Designing a minibinder against endoribonuclease YbeY

The target was endoribonuclease YbeY from Chloroflexota, possibly a single domain of it: MSNINIHFDTNLTINFNSKDVPRYIPSIFKILNLDPSTQINILFVDNNKIAELNSEFRGILEPTDILSFSPDFSGTYYGTKKLKKLNNIEFPKHSNNNKILIGDLAISLEYIKKQSENKKIIFDNEIKKLIIHGILHLNGYDHENIKDEKKMTEKQNYILNQI

The starting binder was an 86-residue minibinder: MRRRSEDASEEFLLFRIFRRIEFYVENNFSGDDERTRRYRRLFRELARAYKRYLRGEIDDKEIAKAMIELASKLRLKSLVKRLEKI

Predicted structure:
């Protein structure tokens, strides 16, 4: 089975060809010194769905571009704050192999399309930037202060230029 | 009758749970013994049910029941308890 699992929610009106996503994510993992078989799950949604997720997990009923979710069901990583653990789901601790699940991303194609049109930037490139951003959050980067934000932005730009 | 998910949070939770079960089975049952073949077969059955869920052929409760069957055999007690709330 693929280690990069992509699902499109029903009734999306925005077209996105995701064929390149599985091609560049392994390169992101390599740059981050993660096993290339590291698993990630990506769900593409619209603004209504991501606003509902944002309300449930962050208490903010607004659309956003991306939400990231830890593999232990403990919360989201978008922005700089972890939210409370919302589900008491536990899996036994890791096996003896090196495979890891880094987490899950929810991405609003509608939000990014409008953002890309407003800024006159390439839609597919903005999605790539956001996937890098989400993976960095799941890998432990944050931007709660100016120093950490600069480091995250520098790392994001470096990765974007390499893939 | 179609896709019965009325809550984006529950639909997304079921997506994450399916992928987490997949990850668990793939990484904990990798030999060629009878137990491994049994759990991989059971996961393939769940995967077929999940495809039906994505097509709207079964609802949240139906896929949750299928997940409970496998989670129970895997002794994932906290997962069973959460799925029972669906």
């Amino acid at each position: 089975m693929s280690n990069i699992n992509i699902h499109f929610d029903t009734n999306l009106t925005i077209n996105f060809n995701s064929k390149d996503v599985p091609r560049y994510i392994p390169s992101i993992f390599k740059i981050l010194n993660l096993d290339p078989s590291t698993q990630i799950n990506i769900l593409f949604v619209d603004n209504n769905k991501i606003a509902e997720l944002n309300s449930e997990f962050r208490g903010i009923l607004e659309p956003t571009d991306i939400l990231s979710f830890s593999p232990d069901f403990s919360g989201t990583y978008y922005g700089t704050k972890k939210l409370k653990k919302l589900n008491n789901i536990e899996f036994p601790k890791h096996s003896n192999n090196n495979k890891i699940l880094i987490g899950d991303l929810a991405i609003s194609l509608e939000y990014i399309k409008k953002q890309s049109e407003n800024k006159k930037i390439i839609f597919d490139n903005e999605i790539k930037k956001l996937i890098i951003h989400g993976i960095l959050h799941l890998n432990g980067y944050d931007h709660e202060n100016i120093k950490d934000e600069k480091k995250m932005t520098e790392k994001q730009n470096y990765i974007l230029n390499q893939i | 009758m179609r896709r019965r998910s009325e809550d984006a949070s529950e639909e997304f939770l079921l997506f994450r749970i399916f992928r987490r079960i997949e990850f668990y089975v793939e990484n904990n049952f990798s030999g060629d013994d009878e137990r491994t073949r049994r759990y991989r077969r059971l996961f393939r059955e769940l995967a077929r049910a999940y495809k039906r869920y994505l097509r709207g052929e079964i609802d949240d409760k139906e896929i949750a029941k299928a997940m409970i069957e496998l989670a129970s055999k895997l002794r994932l007690k906290s997962l069973v308890k959460r799925l029972e709330k669906i």

Every structure and every effect on binding described here came from computational prediction, not from measurement.

1. The first design introduced F23D/E26M into helix 1 of the starting binder, which served as the parent sequence. Binder F23 had packed against target Q39, K99, I100 and L101, while binder E26 had rested on target M1. The predicted effect was strongly negative, and the parent sequence was kept. The variant could not be placed reliably on the target. Swapping a nonpolar ring for a short, charged side chain beside target I100 and L101 was the likelier cause, although the two mutations were not separated.

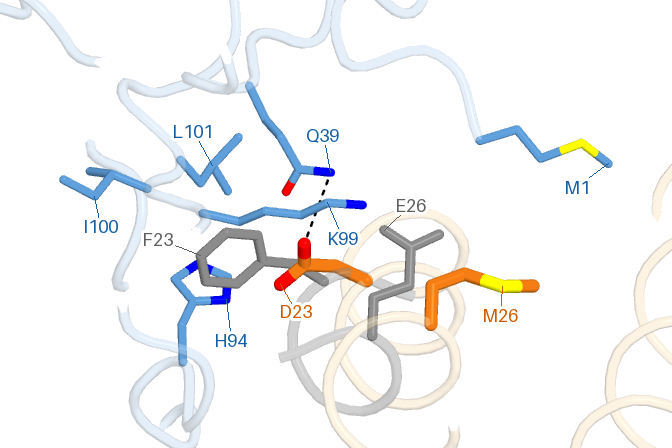
F23D/E26M near target M1, Q39, K99, I100 and L101, with old side chains in gray, new ones in orange and target residues in blue. In every panel, a dashed line is a polar contact in that particular model; the description keeps to bonds found in a majority of the models.

2. S78Y/L79M changed neighboring positions in binder helix 4. S78 had hydrogen-bonded to the backbone of target E90, and L79 had lain against target I89 and F91. The modelled interface deteriorated, so neither mutation was retained. Y78 traded the hydrogen bond for packing on target F73 and I89, and M79 touched only target F91. Binder R20 gained hydrogen bonds to the backbone of target S70 and P71, but binder R16 lost its bond to S70, and binder I17 and L76 lost contact with target I89 and F91, respectively. The bulky tyrosine, the flexible methionine or both may have unsettled the fit around this hydrophobic patch.

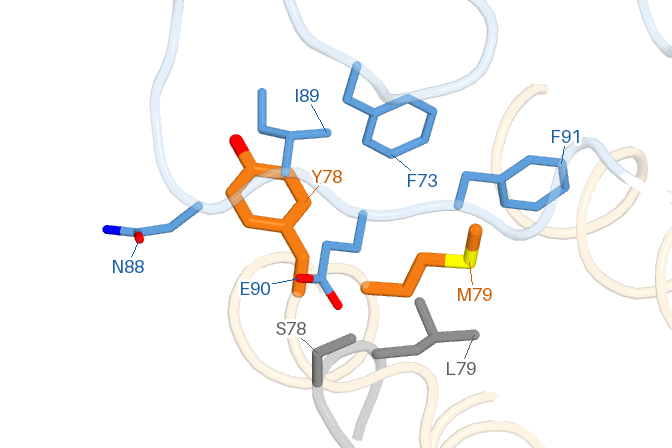
S78Y/L79M beside target F73, N88, I89, E90 and F91.

3. E26A shortened the binder glutamate that had leaned on target M1. The predicted effect was neutral, and the parent sequence stayed in place. A26 made no consistent contact with the target. Elsewhere, binder R20 picked up hydrogen bonds to the backbone of target S70 and P71, while binder I17 lost its packing on target F73. The contact with the target's first residue apparently contributed little, which also pointed toward F23D as the main problem in design 1.

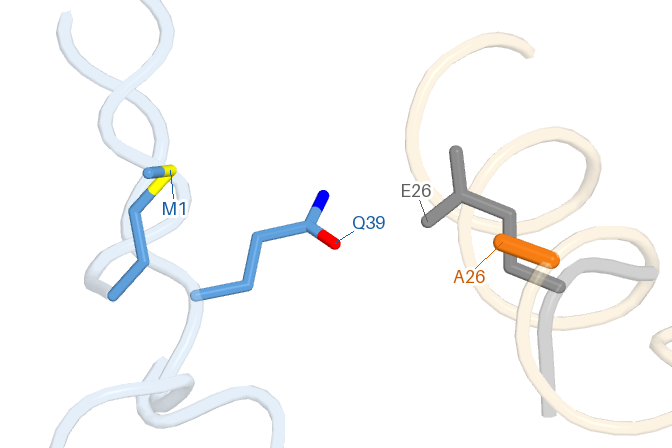
E26A with target M1 and Q39.

4. In E22K/F23Y, the charge was reversed at binder E22, which had only grazed target M1 and N5, and a hydroxyl was added to binder F23, the ring lying against target Q39, K99, I100 and L101. The modelled interface deteriorated sharply, and the pair was discarded. No dependable binding arrangement emerged. A tyrosine hydroxyl is costly to bury without a hydrogen-bond partner, which might explain the result, but the new lysine could also have contributed.

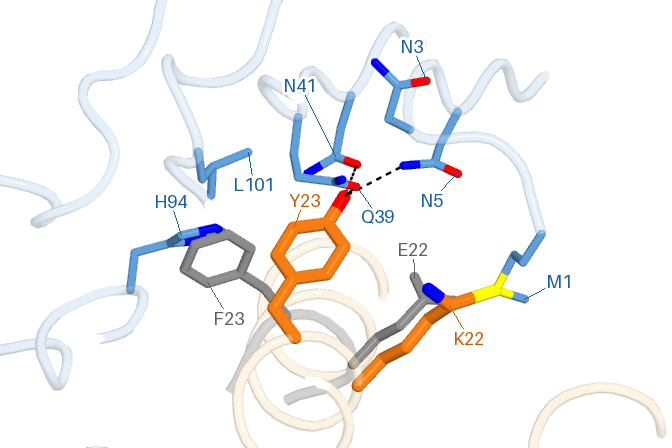
E22K/F23Y among target M1, N5, Q39, N41 and L101.

5. R20G removed a helix 1 side chain of the binder that had packed on target F73 and F91. This had a large negative predicted effect and was not adopted. The position of the binder on the target became uncertain. Arginine can lay its long aliphatic stem and flat, charged tip against aromatic rings, whereas glycine offers no such surface and also tends to weaken a helix. Both losses probably mattered.

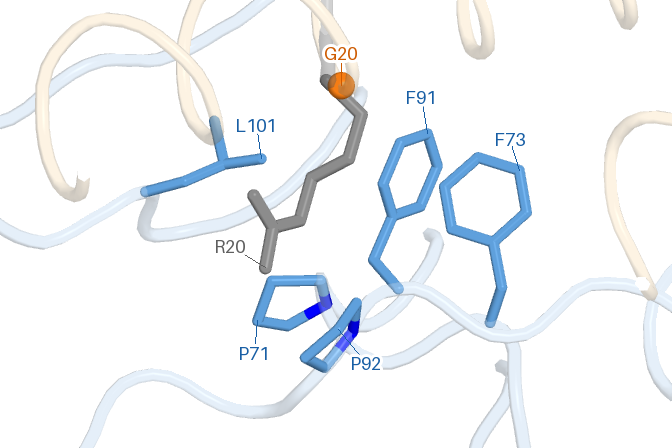
R20G near target P71, F73, F91, P92 and L101.

6. The next design combined S9R/F23W. Binder S9 had touched target E56, and binder F23 had occupied its site by target Q39, K99, I100 and L101. Overall, the modelled interface was about as good as before, and the parent sequence was unchanged. R9 formed a salt bridge with target E56. W23 kept the packing on target Q39, K99 and L101, lost I100 and hydrogen-bonded to the backbone of K99. The site thus seemed able to hold a larger ring whose polar group found a partner, though a gain from one mutation could have hidden a loss from the other.

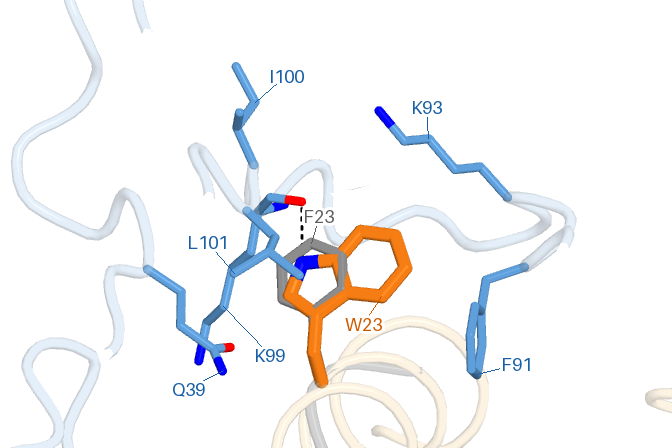
F23W with target Q39, F91, K99, I100 and L101.

7. R20E/E26D placed a glutamate where binder R20 had met target F73 and F91, and shortened binder E26 next to target M1. The predicted effect was severely negative; both mutations were dropped. No trustworthy complex was obtained. Since position 26 had tolerated alanine, R20E was the stronger suspect. Glutamate is shorter than arginine, and its negative charge is poorly suited to aromatic faces and might have been repelled by target D104 in the same region.

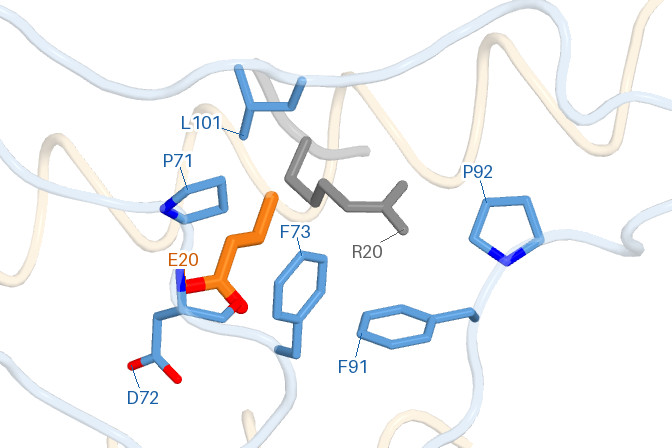
R20E near target P71, D72, F73, F91 and L101.

8. R16N/L54I altered binder helices 1 and 2. R16 had packed on target F69 and F73, hydrogen-bonded to the backbone of target S70 and formed a salt bridge with target D104. L54 had touched target H7. The modelled interface deteriorated greatly, leaving the parent sequence as it was. This design had no well-defined placement on the target. Asparagine lacks both the reach and the charge of arginine, so the loss of the R16 network was the probable cause, although L54I was never tested alone.

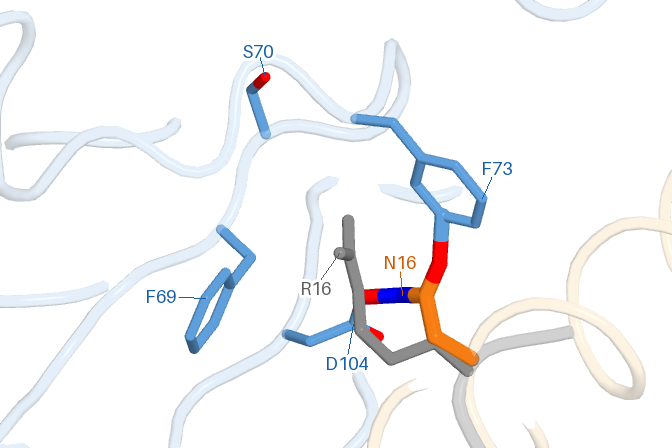
R16N with target F69, S70, F73 and D104.

9. With R20I/F23G, two binder residues about a helical turn apart changed together. R20 had contacted target F73 and F91, and F23 had contacted target Q39, K99, I100 and L101. A strongly negative predicted effect ruled the pair out. The way the two chains met was left unresolved. Glycine would have vacated the site of the phenylalanine ring, and isoleucine, though hydrophobic, could not have matched the length or charge of arginine. Either might have been enough.

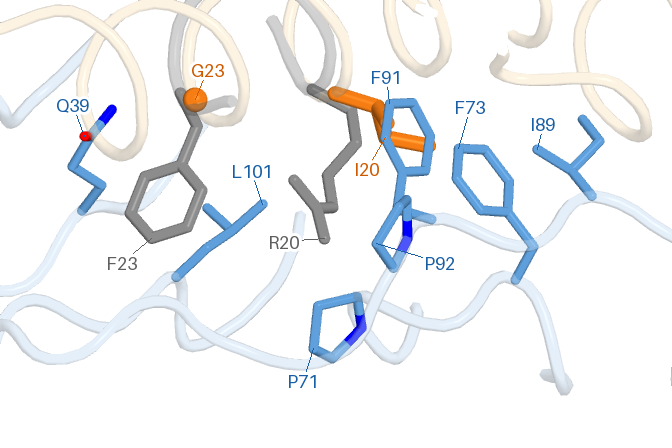
R20I/F23G laid onto the parent sequence's pose, near target Q39, F73, F91 and L101.

10. R19F replaced a helix 1 arginine of the binder that had lain across the target strand residues N5 and N41. The modelled interface improved, and this design became the parent sequence. F19 preserved that packing, extended it to target H7 and made a hydrogen bond to target Q39 involving backbone atoms. A flat, rigid ring probably covered these uncharged polar side chains better than a flexible arginine that had formed no salt bridge with the target.

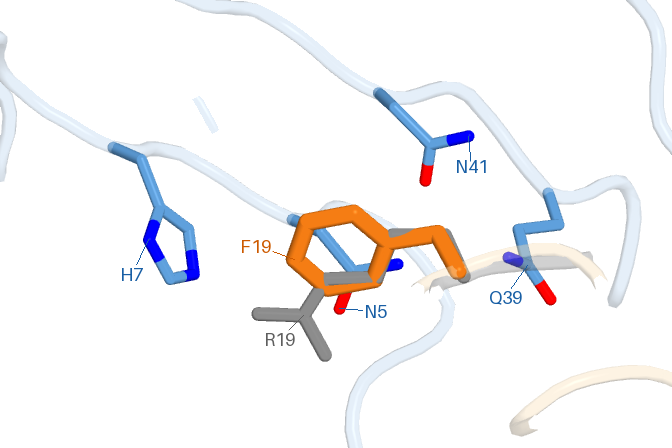
R19F against target N5, H7, Q39 and N41.

11. N27T/R55T was made on the new parent sequence. There, binder N27 had packed on the target loop residues H94 and K99, while binder R55 in helix 2 had had no lasting contact with the target. The predicted effect was positive, and both mutations were carried forward with R19F. T27 added packing on target N97 to the earlier contacts, and T55 remained clear of the target. Farther along helix 1, binder A8 gained a backbone hydrogen bond with target E52, and binder F15 reached target I42. Threonine may have fitted the loop more snugly, but an indirect effect of R55T could not be excluded.

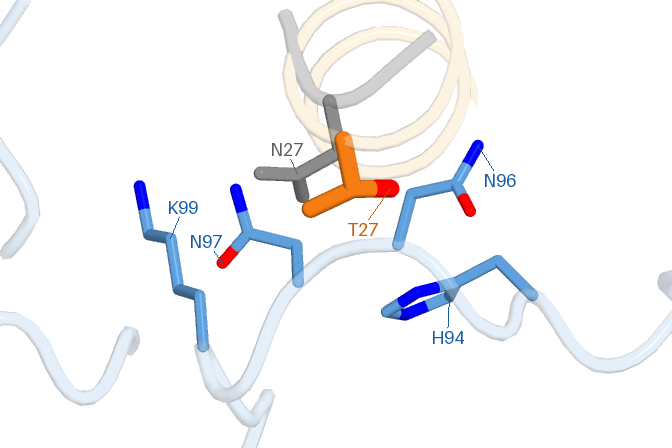
N27T beside target H94, N96, N97 and K99.

12. I17P substituted a residue within binder helix 1 that had packed against target F73 and I89. The modelled interface deteriorated drastically, and the parent sequence was retained. No credible docked arrangement was found. Proline cannot donate the backbone hydrogen bond that a helix needs, so it probably distorted the segment carrying binder R16, F19 and R20, besides removing the isoleucine's hydrophobic contacts.

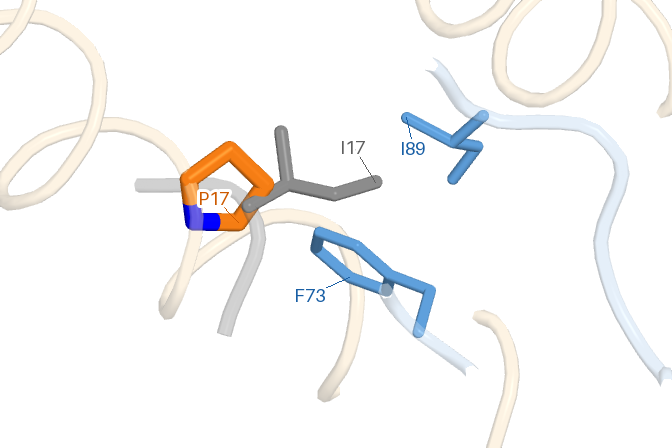
I17P laid onto the parent sequence's pose, next to target F73 and I89.

13. D7N/E22K changed two acidic residues of the binder. D7 had sat close to the like charges of target E52 and E56, and E22 had packed on target M1 in this parent sequence. The predicted effect was negative, so the design was set aside. N7 had no stable target contact, and K22 merely brushed target M1, S2 and N5. Binder R20 gained a salt bridge with target D104, but binder F19 lost its hydrogen bond to target Q39, and binder E26 lost a salt bridge with target K99. Those losses may have outweighed any relief of repulsion. The milder outcome than in design 4, which shared E22K, suggested that F23Y had done much of the damage there, although the parent sequences differed.

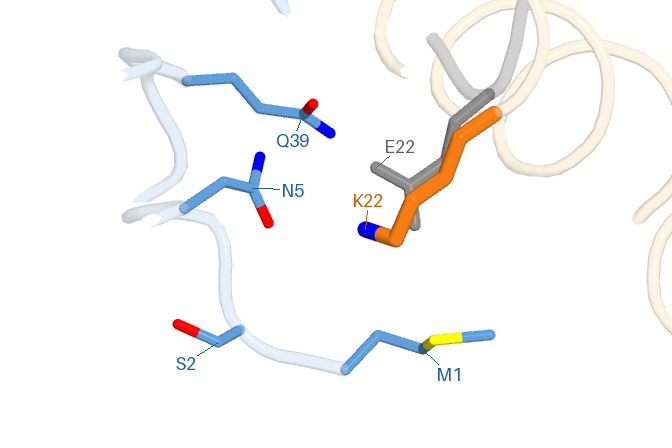
E22K near target M1, S2, N5 and Q39.

14. R20V put a small, branched side chain in place of the binder arginine lying on target F73 and F91. Its predicted effect was heavily negative, and it was rejected. The binder could not be positioned with any certainty. Together with the glycine, glutamate and isoleucine variants, this suggested that hydrophobicity alone was insufficient at position 20, and that the site depended on arginine's length, its positive tip or its greater tendency to form a helix.

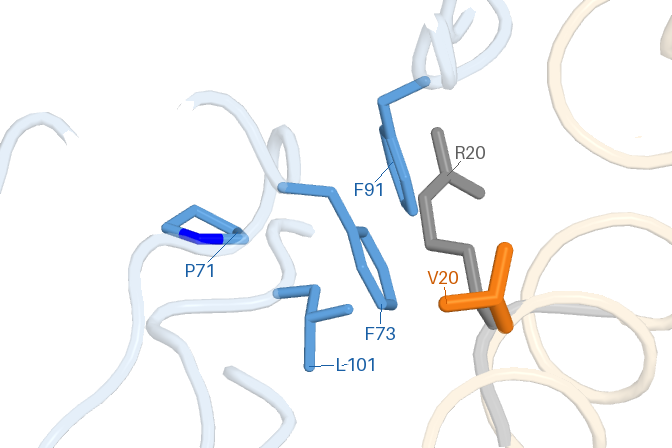
R20V with target P71, F73, F91 and L101.

15. S9I/S78R replaced two binder serines. In the parent sequence, S9 had hydrogen-bonded to target E56, and S78 to the backbone of target E90. The modelled interface improved, and both mutations were kept. I9 packed along the target helix on E52, L53 and E56. R78 packed on target N88 and E90, with a hydrogen bond to the former and a salt bridge to the latter. The contacts that binder A8 and F15 had gained in design 11 disappeared. Isoleucine plausibly covered more nonpolar surface, and arginine complemented an acidic loop residue, but their separate contributions remained unknown.

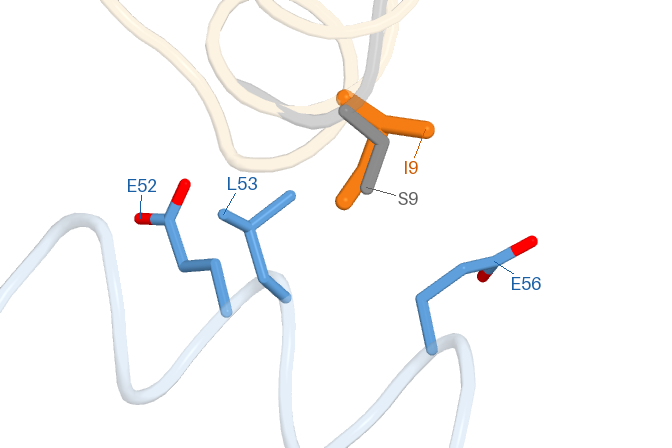
S9I against target E52, L53 and E56.

Design 15 was the best overall. It carried S9I/R19F/N27T/R55T/S78R, and its modelled interface was confidently predicted and greatly improved over the start.

Its sequence was: MRRRSEDAIEEFLLFRIFFRIEFYVETNFSGDDERTRRYRRLFRELARAYKRYLTGEIDDKEIAKAMIELASKLRLKRLVKRLEKI

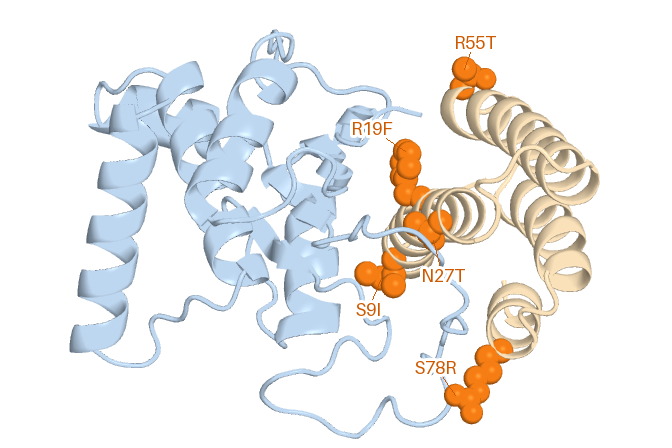
The whole final complex, with the target in pale blue, the binder in pale orange and side chains that differ from the start as orange spheres.

For this target, the predictions favored a binder built around an unbroken helix 1. At its center they favored arginine at binder position 20, against target F73 and F91, and, on less direct evidence, arginine at 16 to pair with target D104. Binder position 19 suited phenylalanine over target N5, H7 and N41, and position 23 suited phenylalanine, or possibly tryptophan, beside target K99 and L101. The binder's F12, L13, F15, Y24 and L76 supplied further packing in the models but were never varied.

Toward the edges, the predictions favored isoleucine at binder position 9 against target L53, threonine at 27 by target N97 and K99, and arginine at 78 facing target E90, each tested only alongside another mutation. Binder position 26 tolerated alanine in the starting sequence. The changes to avoid were proline at binder position 17 and shorter side chains at 20. Judging from paired mutations, the predictions also argued against asparagine at 16, lysine at 22, aspartate, glycine or tyrosine at 23, and the combination S78Y/L79M.